The target is lipoprotein LpqN from Mycolicibacterium neoaurum, or possibly one domain of it: MGVNSQVADPGAPVLTLAVPDGWSMQGGAGDIGARVSGPEGMSATVTIVATTSTPQAAFADYADRLTSGSSVSSLNVLPAELCDYSGQKMTGVLSDGARQAIEFADRVVHIPTGSGNYLVSVHTEAPNGVAAFDAASAELTGEIEVRIP

The starting binder is a 126-residue nanobody: QVQLVESGGGLVQAGDSLRLSCAASGRTSINDIMGWFRQALGKEREFVAVINSNGDYTYYTDSVKGRFTISRDNAKNTVYLQMNSLKPEDTAVYYCARGYTSNPDYVSSSEVYLYWGQGTQVTVSS

A model of the two together, with the target as the first chain:
Amino acid sequence: MGVNSQVADPGAPVLTLAVPDGWSMQGGAGDIGARVSGPEGMSATVTIVATTSTPQAAFADYADRLTSGSSVSSLNVLPAELCDYSGQKMTGVLSDGARQAIEFADRVVHIPTGSGNYLVSVHTEAPNGVAAFDAASAELTGEIEVRIP
Amino acid sequence: QVQLVESGGGLVQAGDSLRLSCAASGRTSINDIMGWFRQALGKEREFVAVINSNGDYTYYTDSVKGRFTISRDNAKNTVYLQMNSLKPEDTAVYYCARGYTSNPDYVSSSEVYLYWGQGTQVTVSS
């Protein structure tokens, strides 16, 4: 199932995601272009934000915000170019030592346009140990279509 | 906030040695990798060497094997590049970088390194 994600900024990219069957979509607000919810506490959030940073600086800042808190149990970064745009896939586990750890899988892409540059992200997460998460997150982050207005 | 600060660059003659240092601060990760890259004037930035978090994996570009040694001191949060038998071809700005990957196929790719230092100049005269 395809889900369109966009924000109020008319110059911002529009993303279309493949969403697993049985997930529910909610609209976005502000910088959030879409939210989707799945079983067992799985979820995904699409964010579309204007940036003046280079791809490298934007990805570093994103990783800092994603992992902000007391600790990170793991972080793994791989290249994930999309349509010749610079991109990264970030996976790992967030933990503060006291609570159920959260597993995440994110795809982050830096998209220059004629009206400005954007950092777009698909953040997926679940409580650690959800068996379906690897397949769901791969679908949500794997088949992303981008339309520049 | 991760910060990387290189030091130890300079002007030397061919055959000399230099030791570069990279002081790192910021969050701890059990799977970080630390790398050195270099960029000569008018050229693309290229991989030099990498070391994993506990130091048991290192990898070097072919042109520096046997001459350069990467090491780390985790108590000081510092990574070193010992450069011996320097050649004029080693002249470049040297950058320290930190990344997070467990896949050895990507350790030489600049795309897996999130944080970069400002660079230190190494100039080797003939």

The site combines a helical face of the target, from Gln56 to Asp64, with strand residues Ser71 to Pro79, Gln88 and Met90. The nanobody meets it mainly through its CDR1 and CDR3 loops. Numbering runs sequentially along each chain and follows no antibody scheme. All structures and outcomes here are computer predictions, with no binding measured.

## Variant 1: S110E

Problem: What happens when S110E puts a negative charge in the binder's CDR3?

Solution: The calculation is indifferent, and the starting sequence remains the working design. Neither serine nor glutamate keeps a steady contact with the target, so the charge probably has nothing to act on.

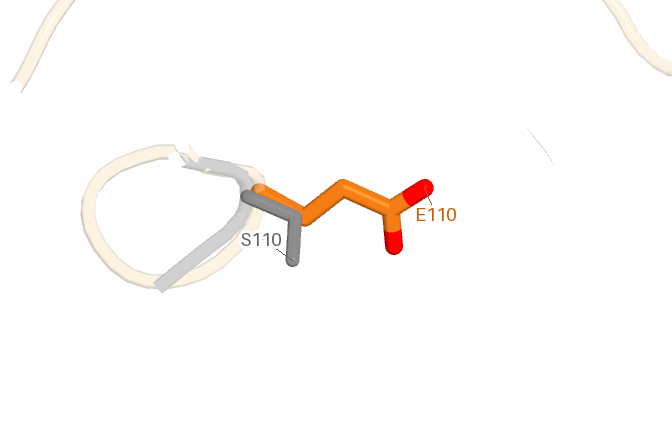
S110E, with no target residue near enough to draw; close-ups show old side chains in gray, new ones in orange and target residues in blue. Only one of the repeated predictions is pictured each time, with dashes for its possible hydrogen bonds; some don't hold up in repeat predictions, and the text doesn't count them.

## Variant 2: N31T and L114D

Problem: How does the binder fare with N31T in CDR1 and L114D in CDR3?

Solution: The pair brings a large predicted loss and is dropped. Binder Asn31 hydrogen-bonds to the backbone of target Leu75, and binder Leu114 rests against target Phe59 and Val77, but the variant cannot be placed reliably. Burying aspartate against those nonpolar residues is probably costly, though the shorter threonine may share the blame.

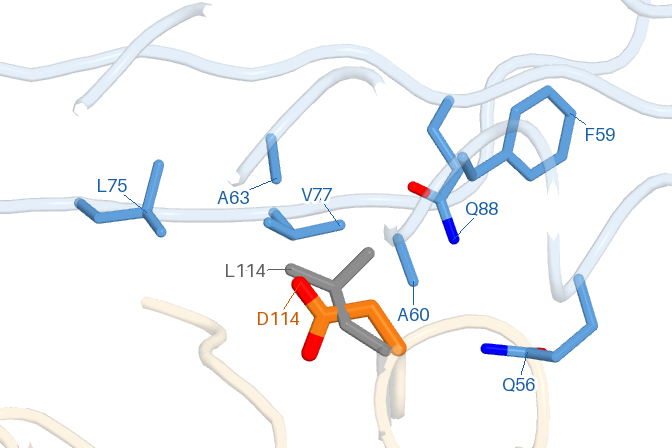
L114D, overlaid on the working design's pose, near target Phe59, Val77 and Gln88.

## Variant 3: E111L

Problem: Does it matter if E111L replaces a CDR3 charge with a hydrophobic side chain?

Solution: There is no appreciable predicted change, so Glu111 stays. Leucine, like glutamate, lies against target Pro79 and hydrogen-bonds through its backbone to target Gln88, while binder Val112 picks up target Leu78. Neither contact at position 111 appears to need a charge.

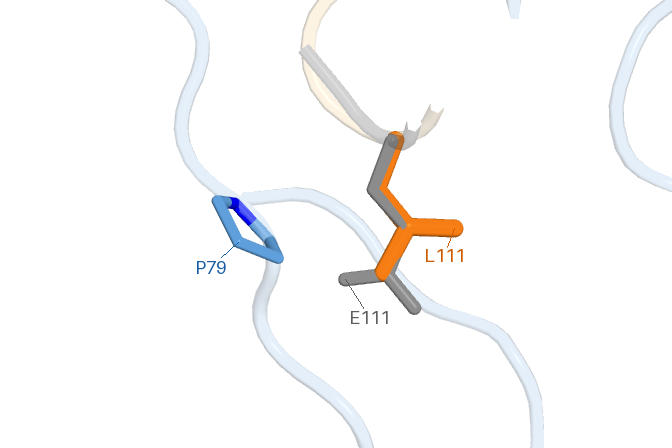
E111L beside target Pro79.

## Variant 4: S29A and L114Y

Problem: What follows from S29A in CDR1 together with L114Y in CDR3?

Solution: The calculation favors this variant, which becomes the working design. Binder Tyr114 keeps leucine's contacts with target Phe59 and Val77, adds Ala60, Ala63 and Gln88, and hydrogen-bonds to Gln88. Its ring and hydroxyl seem suited to this partly nonpolar, partly polar spot between helix and strands.

Binder Ser29 only grazed target Leu75, whereas Ala29 sits against target Ser74. The binder's Asn31 also reaches Ser74, and its Arg27 and Ile30 gain hydrogen bonds to the target backbone at Ser70 and Ser73. Binder Val112, Tyr115 and Trp116 lose some packing. The two mutations cannot be credited separately.

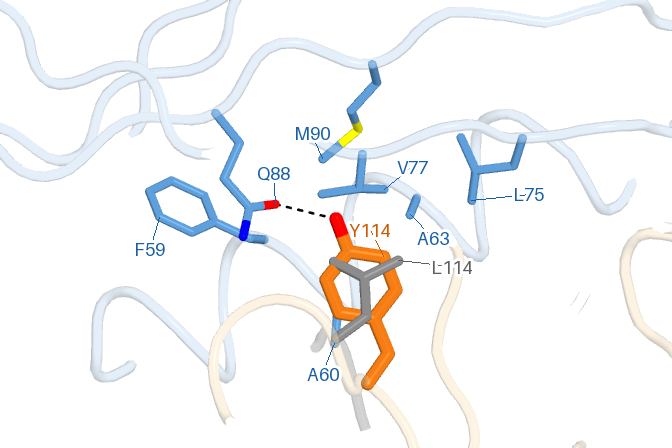
L114Y among target Phe59, Ala60, Ala63, Val77 and Gln88.

## Variant 5: N103D

Problem: What does exchanging an amide for an acid, N103D, do in CDR3?

Solution: It yields a predicted gain and joins S29A and L114Y in the working design. Asparagine and aspartate are similar in shape and both lie against target Leu78, so the contacts leave the improvement unexplained.

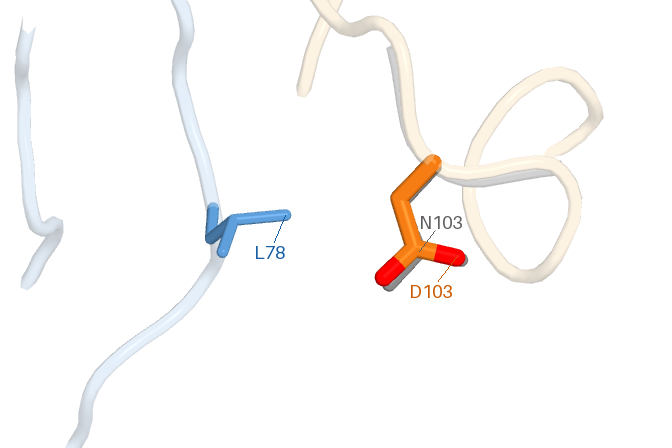
N103D next to target Leu78.

## Variant 6: Y100D

Problem: How does the model respond to Y100D in CDR3?

Solution: The variant is much less likely to bind, by the model, and is set aside. Binder Tyr100 leans on target Leu75 and pairs backbone to backbone with target Val77. With aspartate, no dependable pose emerges. A short, charged side chain probably cannot cover the leucine as the ring does.

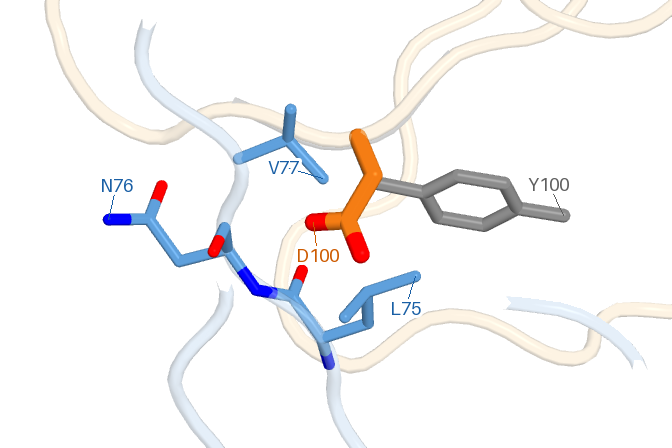
Y100D, overlaid on the working design's pose, by target Leu75, Asn76 and Val77.

## Variant 7: I30L and Y113L

Problem: What comes of two new leucines, I30L in CDR1 and Y113L in CDR3?

Solution: They are strongly disfavored by the calculation, and neither is kept. Binder Leu30 reproduces isoleucine's packing on target Val72 and its backbone pairing with target Ser73. Binder Leu113, however, loses the backbone hydrogen bond that Tyr113 makes to target Gln56. That points toward position 113, without isolating it.

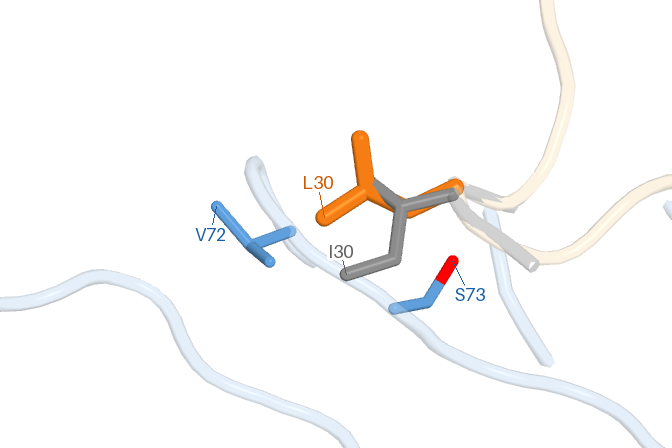
I30L alongside target Val72 and Ser73.

## Variant 8: Y106F

Problem: What is the effect of removing a CDR3 hydroxyl with Y106F?

Solution: The prediction is essentially level, and Tyr106 is retained. Either ring rests on target Leu78 and Pro79, which suggests that this nonpolar patch uses the ring and has little need of the hydroxyl.

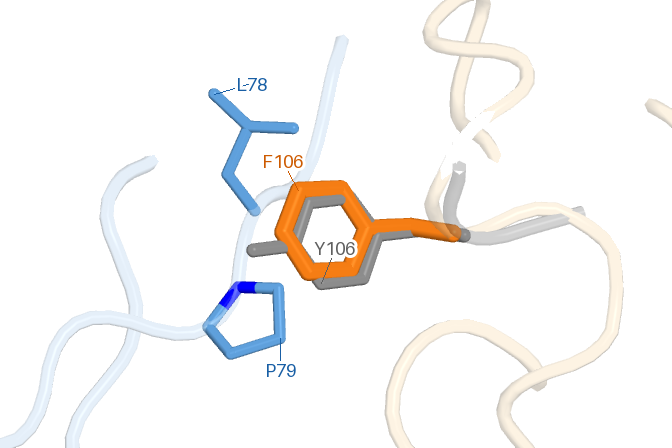
Y106F with target Leu78 and Pro79.

## Variant 9: N31L and Y114N

Problem: How do N31L in CDR1 and Y114N in CDR3 perform together?

Solution: The outcome is a predicted loss, leaving the working design unchanged. Binder Asn114 still hydrogen-bonds to target Gln88, but packs only against Ala60. Binder Leu31 gives up asparagine's contact with target Ser74 and its hydrogen bond to the Leu75 backbone, which a leucine side chain cannot make.

Nearby, binder Ala29, Ile30 and Ser102 lose contacts along the target strand, while Ile30 and Val112 find new packing. A looser hold on the strand or the missing ring could account for the loss.

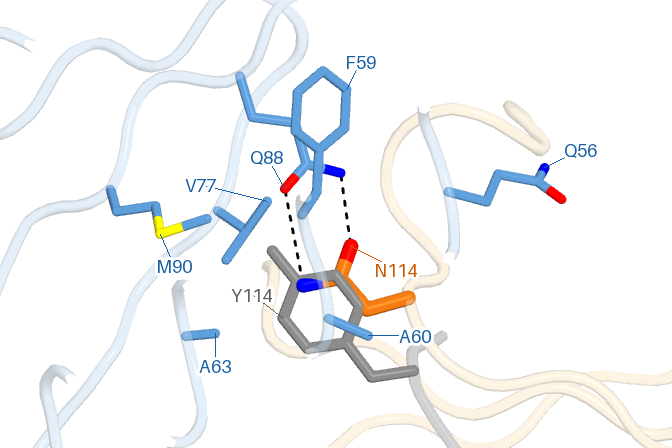
Y114N amid target Phe59, Ala60, Val77 and Gln88.

## Variant 10: E111N and Y113L

Problem: Where does pairing E111N with Y113L in CDR3 lead?

Solution: It leads to a large predicted loss, and both are discarded. Binder Glu111 lies on target Pro79 and makes backbone hydrogen bonds to target Gln56 and Gln88; the shorter Asn111 merely brushes the two glutamines. Binder Leu113 keeps its backbone bond to Gln56 this time, so loss of that bond cannot explain both Y113L variants. Either mutation may contribute here.

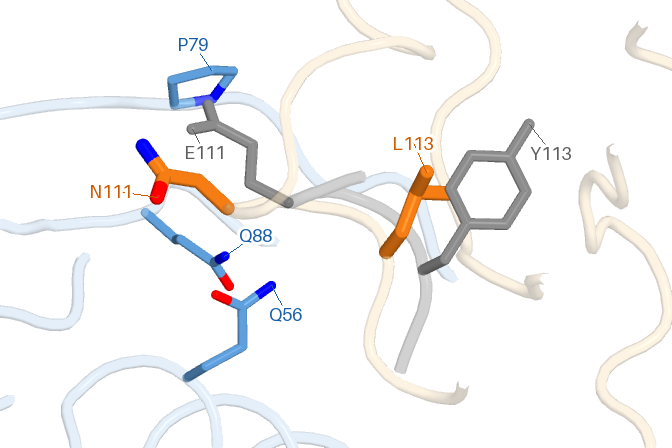
E111N and Y113L near target Gln56, Pro79 and Gln88.

## Variant 11: R27K and Y114W

Problem: What does the calculation make of R27K in CDR1 with Y114W in CDR3?

Solution: It strongly disfavors them, and the working design stands. Binder Trp114 retains tyrosine's contacts and extends to target Leu75 and Met90. Binder Lys27 hydrogen-bonds to target Thr67, where arginine only skimmed Ser71. Binder Ser110 gains a backbone bond to target Gln56, while binder Ile30 leaves target Val72. These mostly added contacts do not explain the result: a wider interface is not necessarily a better one.

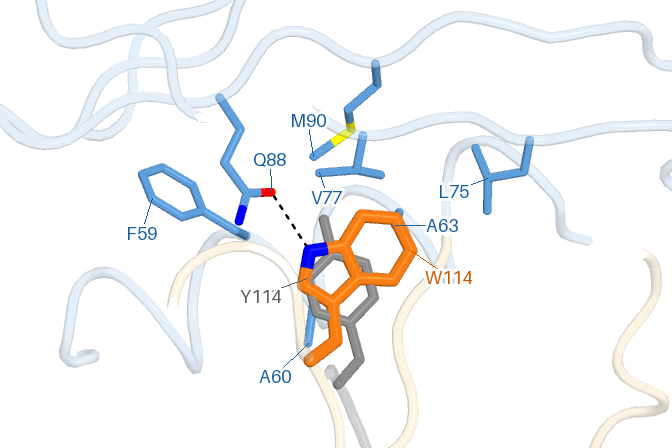
Y114W surrounded by target Phe59, Leu75, Val77, Gln88 and Met90.

## Variant 12: Y100D and Y106R

Problem: What if Y100D and Y106R give CDR3 two opposite charges?

Solution: By the model, binding becomes far less likely, so neither goes forward. The binder's tyrosines covered target Leu75, Leu78 and Pro79, and without them it finds no credible placement. Y100D does this by itself, so little can be learned about Arg106.

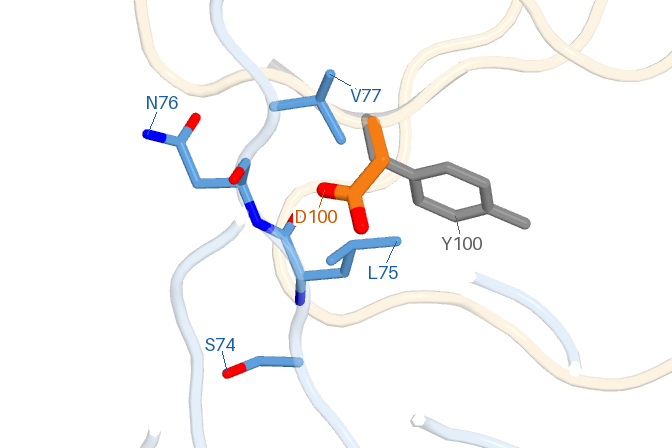
Y100D, overlaid on the working design's pose, near target Ser74 through Val77.

## Variant 13: Y100F and T101K

Problem: How do the neighboring CDR3 mutations Y100F and T101K turn out?

Solution: A large loss is predicted, and the pair is not adopted. Binder Phe100 packs against target Leu75 and Val77, but the backbone pairing with Val77 passes to binder Lys101, which also lies against target Asn76. Thr101 had its own hydrogen bond to the Val77 backbone.

Binder Ser102 loses its bonds to Asn76 and binder Ala29 leaves target Ser74, although Arg27 gains contacts, including a salt bridge to target Asp64. The loop's hydrogen bonding along the strand may be disturbed, by either mutation.

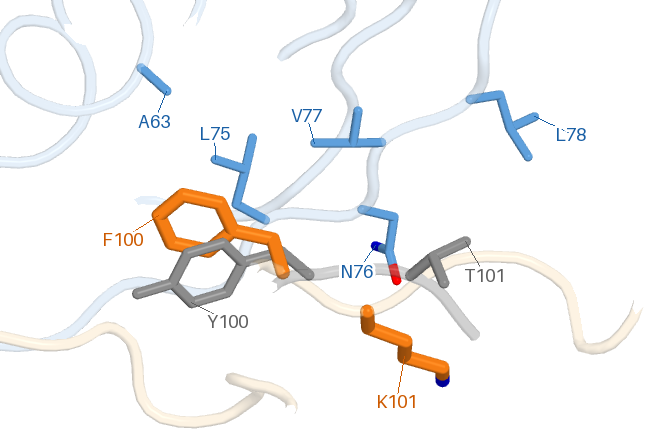
Y100F and T101K along target Leu75 through Leu78.

## Variant 14: S110D and Y114H

Problem: What results from combining S110D and Y114H in CDR3?

Solution: The calculation shows no clear preference, so the working design keeps Ser110 and Tyr114. Binder His114 preserves the hydrogen bond to target Gln88 but packs only on Ala60. Binder Asp110 makes a backbone bond to target Gln56, which serine scarcely reached, and binder Tyr115 regains Ala60. These additions may offset the smaller ring. Since His114 and Asn114 make the same contacts, reduced packing alone probably does not explain variant 9.

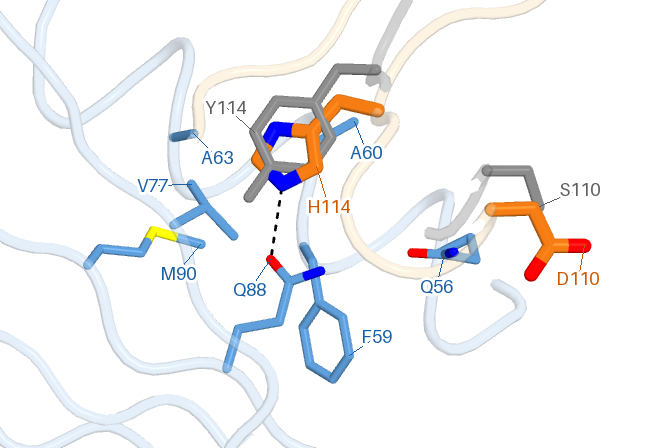
Y114H and S110D with target Gln56, Phe59, Ala60 and Gln88.

## Variant 15: Y113T

Problem: What does the single CDR3 mutation Y113T do?

Solution: It causes a large predicted loss and is left out. Binder Tyr113 bonds to target Gln56 through its backbone, which threonine could in principle also do, yet the variant has no trustworthy pose. The ring may help support the loop's shape, something contacts with the target would not reveal.

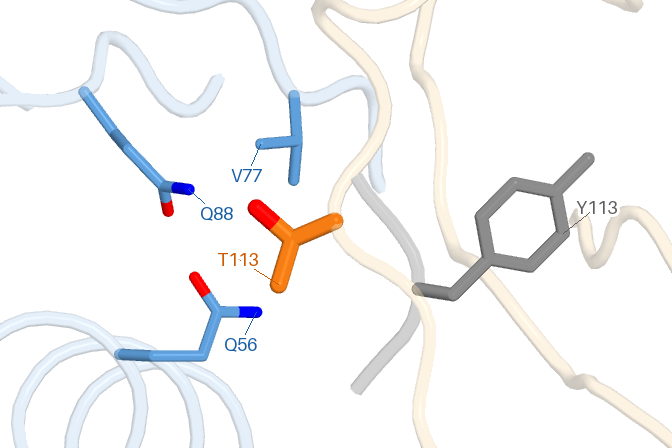
Y113T, overlaid on the working design's pose, near target Gln56, Val77 and Gln88.

## Variant 16: Y100Q and Y113W

Problem: How does CDR3 respond to Y100Q with Y113W?

Solution: This combination is heavily disfavored by the calculation and is not retained. No convincing complex forms to preserve binder Tyr100's contacts with target Leu75 and Val77, or binder Tyr113's bond to target Gln56. Glutamine may cover the leucine poorly and tryptophan may fit the loop badly, but their effects cannot be separated.

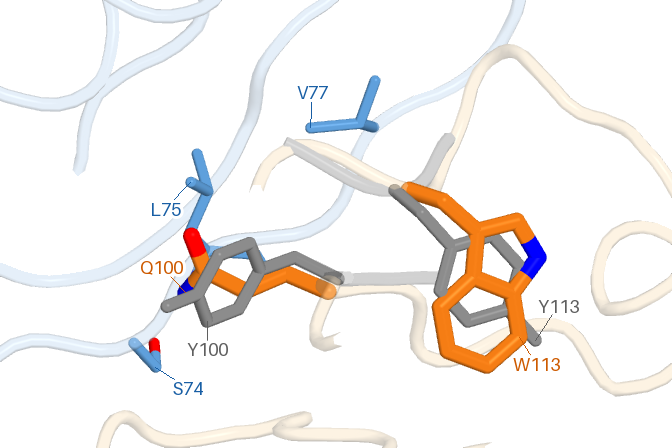
Y100Q and Y113W, overlaid on the working design's pose, by target Ser74, Leu75 and Val77.

## The resulting design

The best design is variant 5, carrying S29A, N103D and L114Y: QVQLVESGGGLVQAGDSLRLSCAASGRTAINDIMGWFRQALGKEREFVAVINSNGDYTYYTDSVKGRFTISRDNAKNTVYLQMNSLKPEDTAVYYCARGYTSDPDYVSSSEVYYYWGQGTQVTVSS

By the model, it is far more likely to bind than the starting nanobody, though its interface is predicted with only moderate confidence.

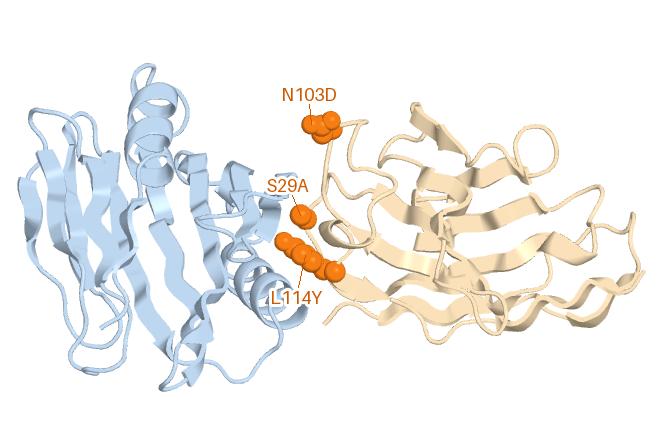
The whole complex, with the target pale blue, the binder pale orange and the mutated side chains as orange spheres.

## What the target wants

The predictions favor a binder that follows the target strand from Val72 to Pro79, combining backbone hydrogen bonds with nonpolar packing. In the binder, Ala29, Ile30 and Asn31 hold one end, and Tyr100, Thr101 and Ser102 hold the middle. Over target Leu78 and Pro79, aspartate is favored over asparagine at binder position 103, and either tyrosine or phenylalanine serves at 106.

Between helix and strands, the calculation favors Tyr114, introduced with Ala29, which covers target Phe59 and Val77 while hydrogen-bonding to Gln88. Histidine is tolerated there alongside Asp110. Binder position 110 also accepts glutamate, and 111 accepts leucine, at least in the starting design.

The predictions argue most strongly against replacing binder Tyr100 or Tyr113, since every variant that does so suffers a large loss. They also caution against replacing Asn31 or putting aspartate, asparagine or tryptophan at 114, although those mutations appear only in pairs.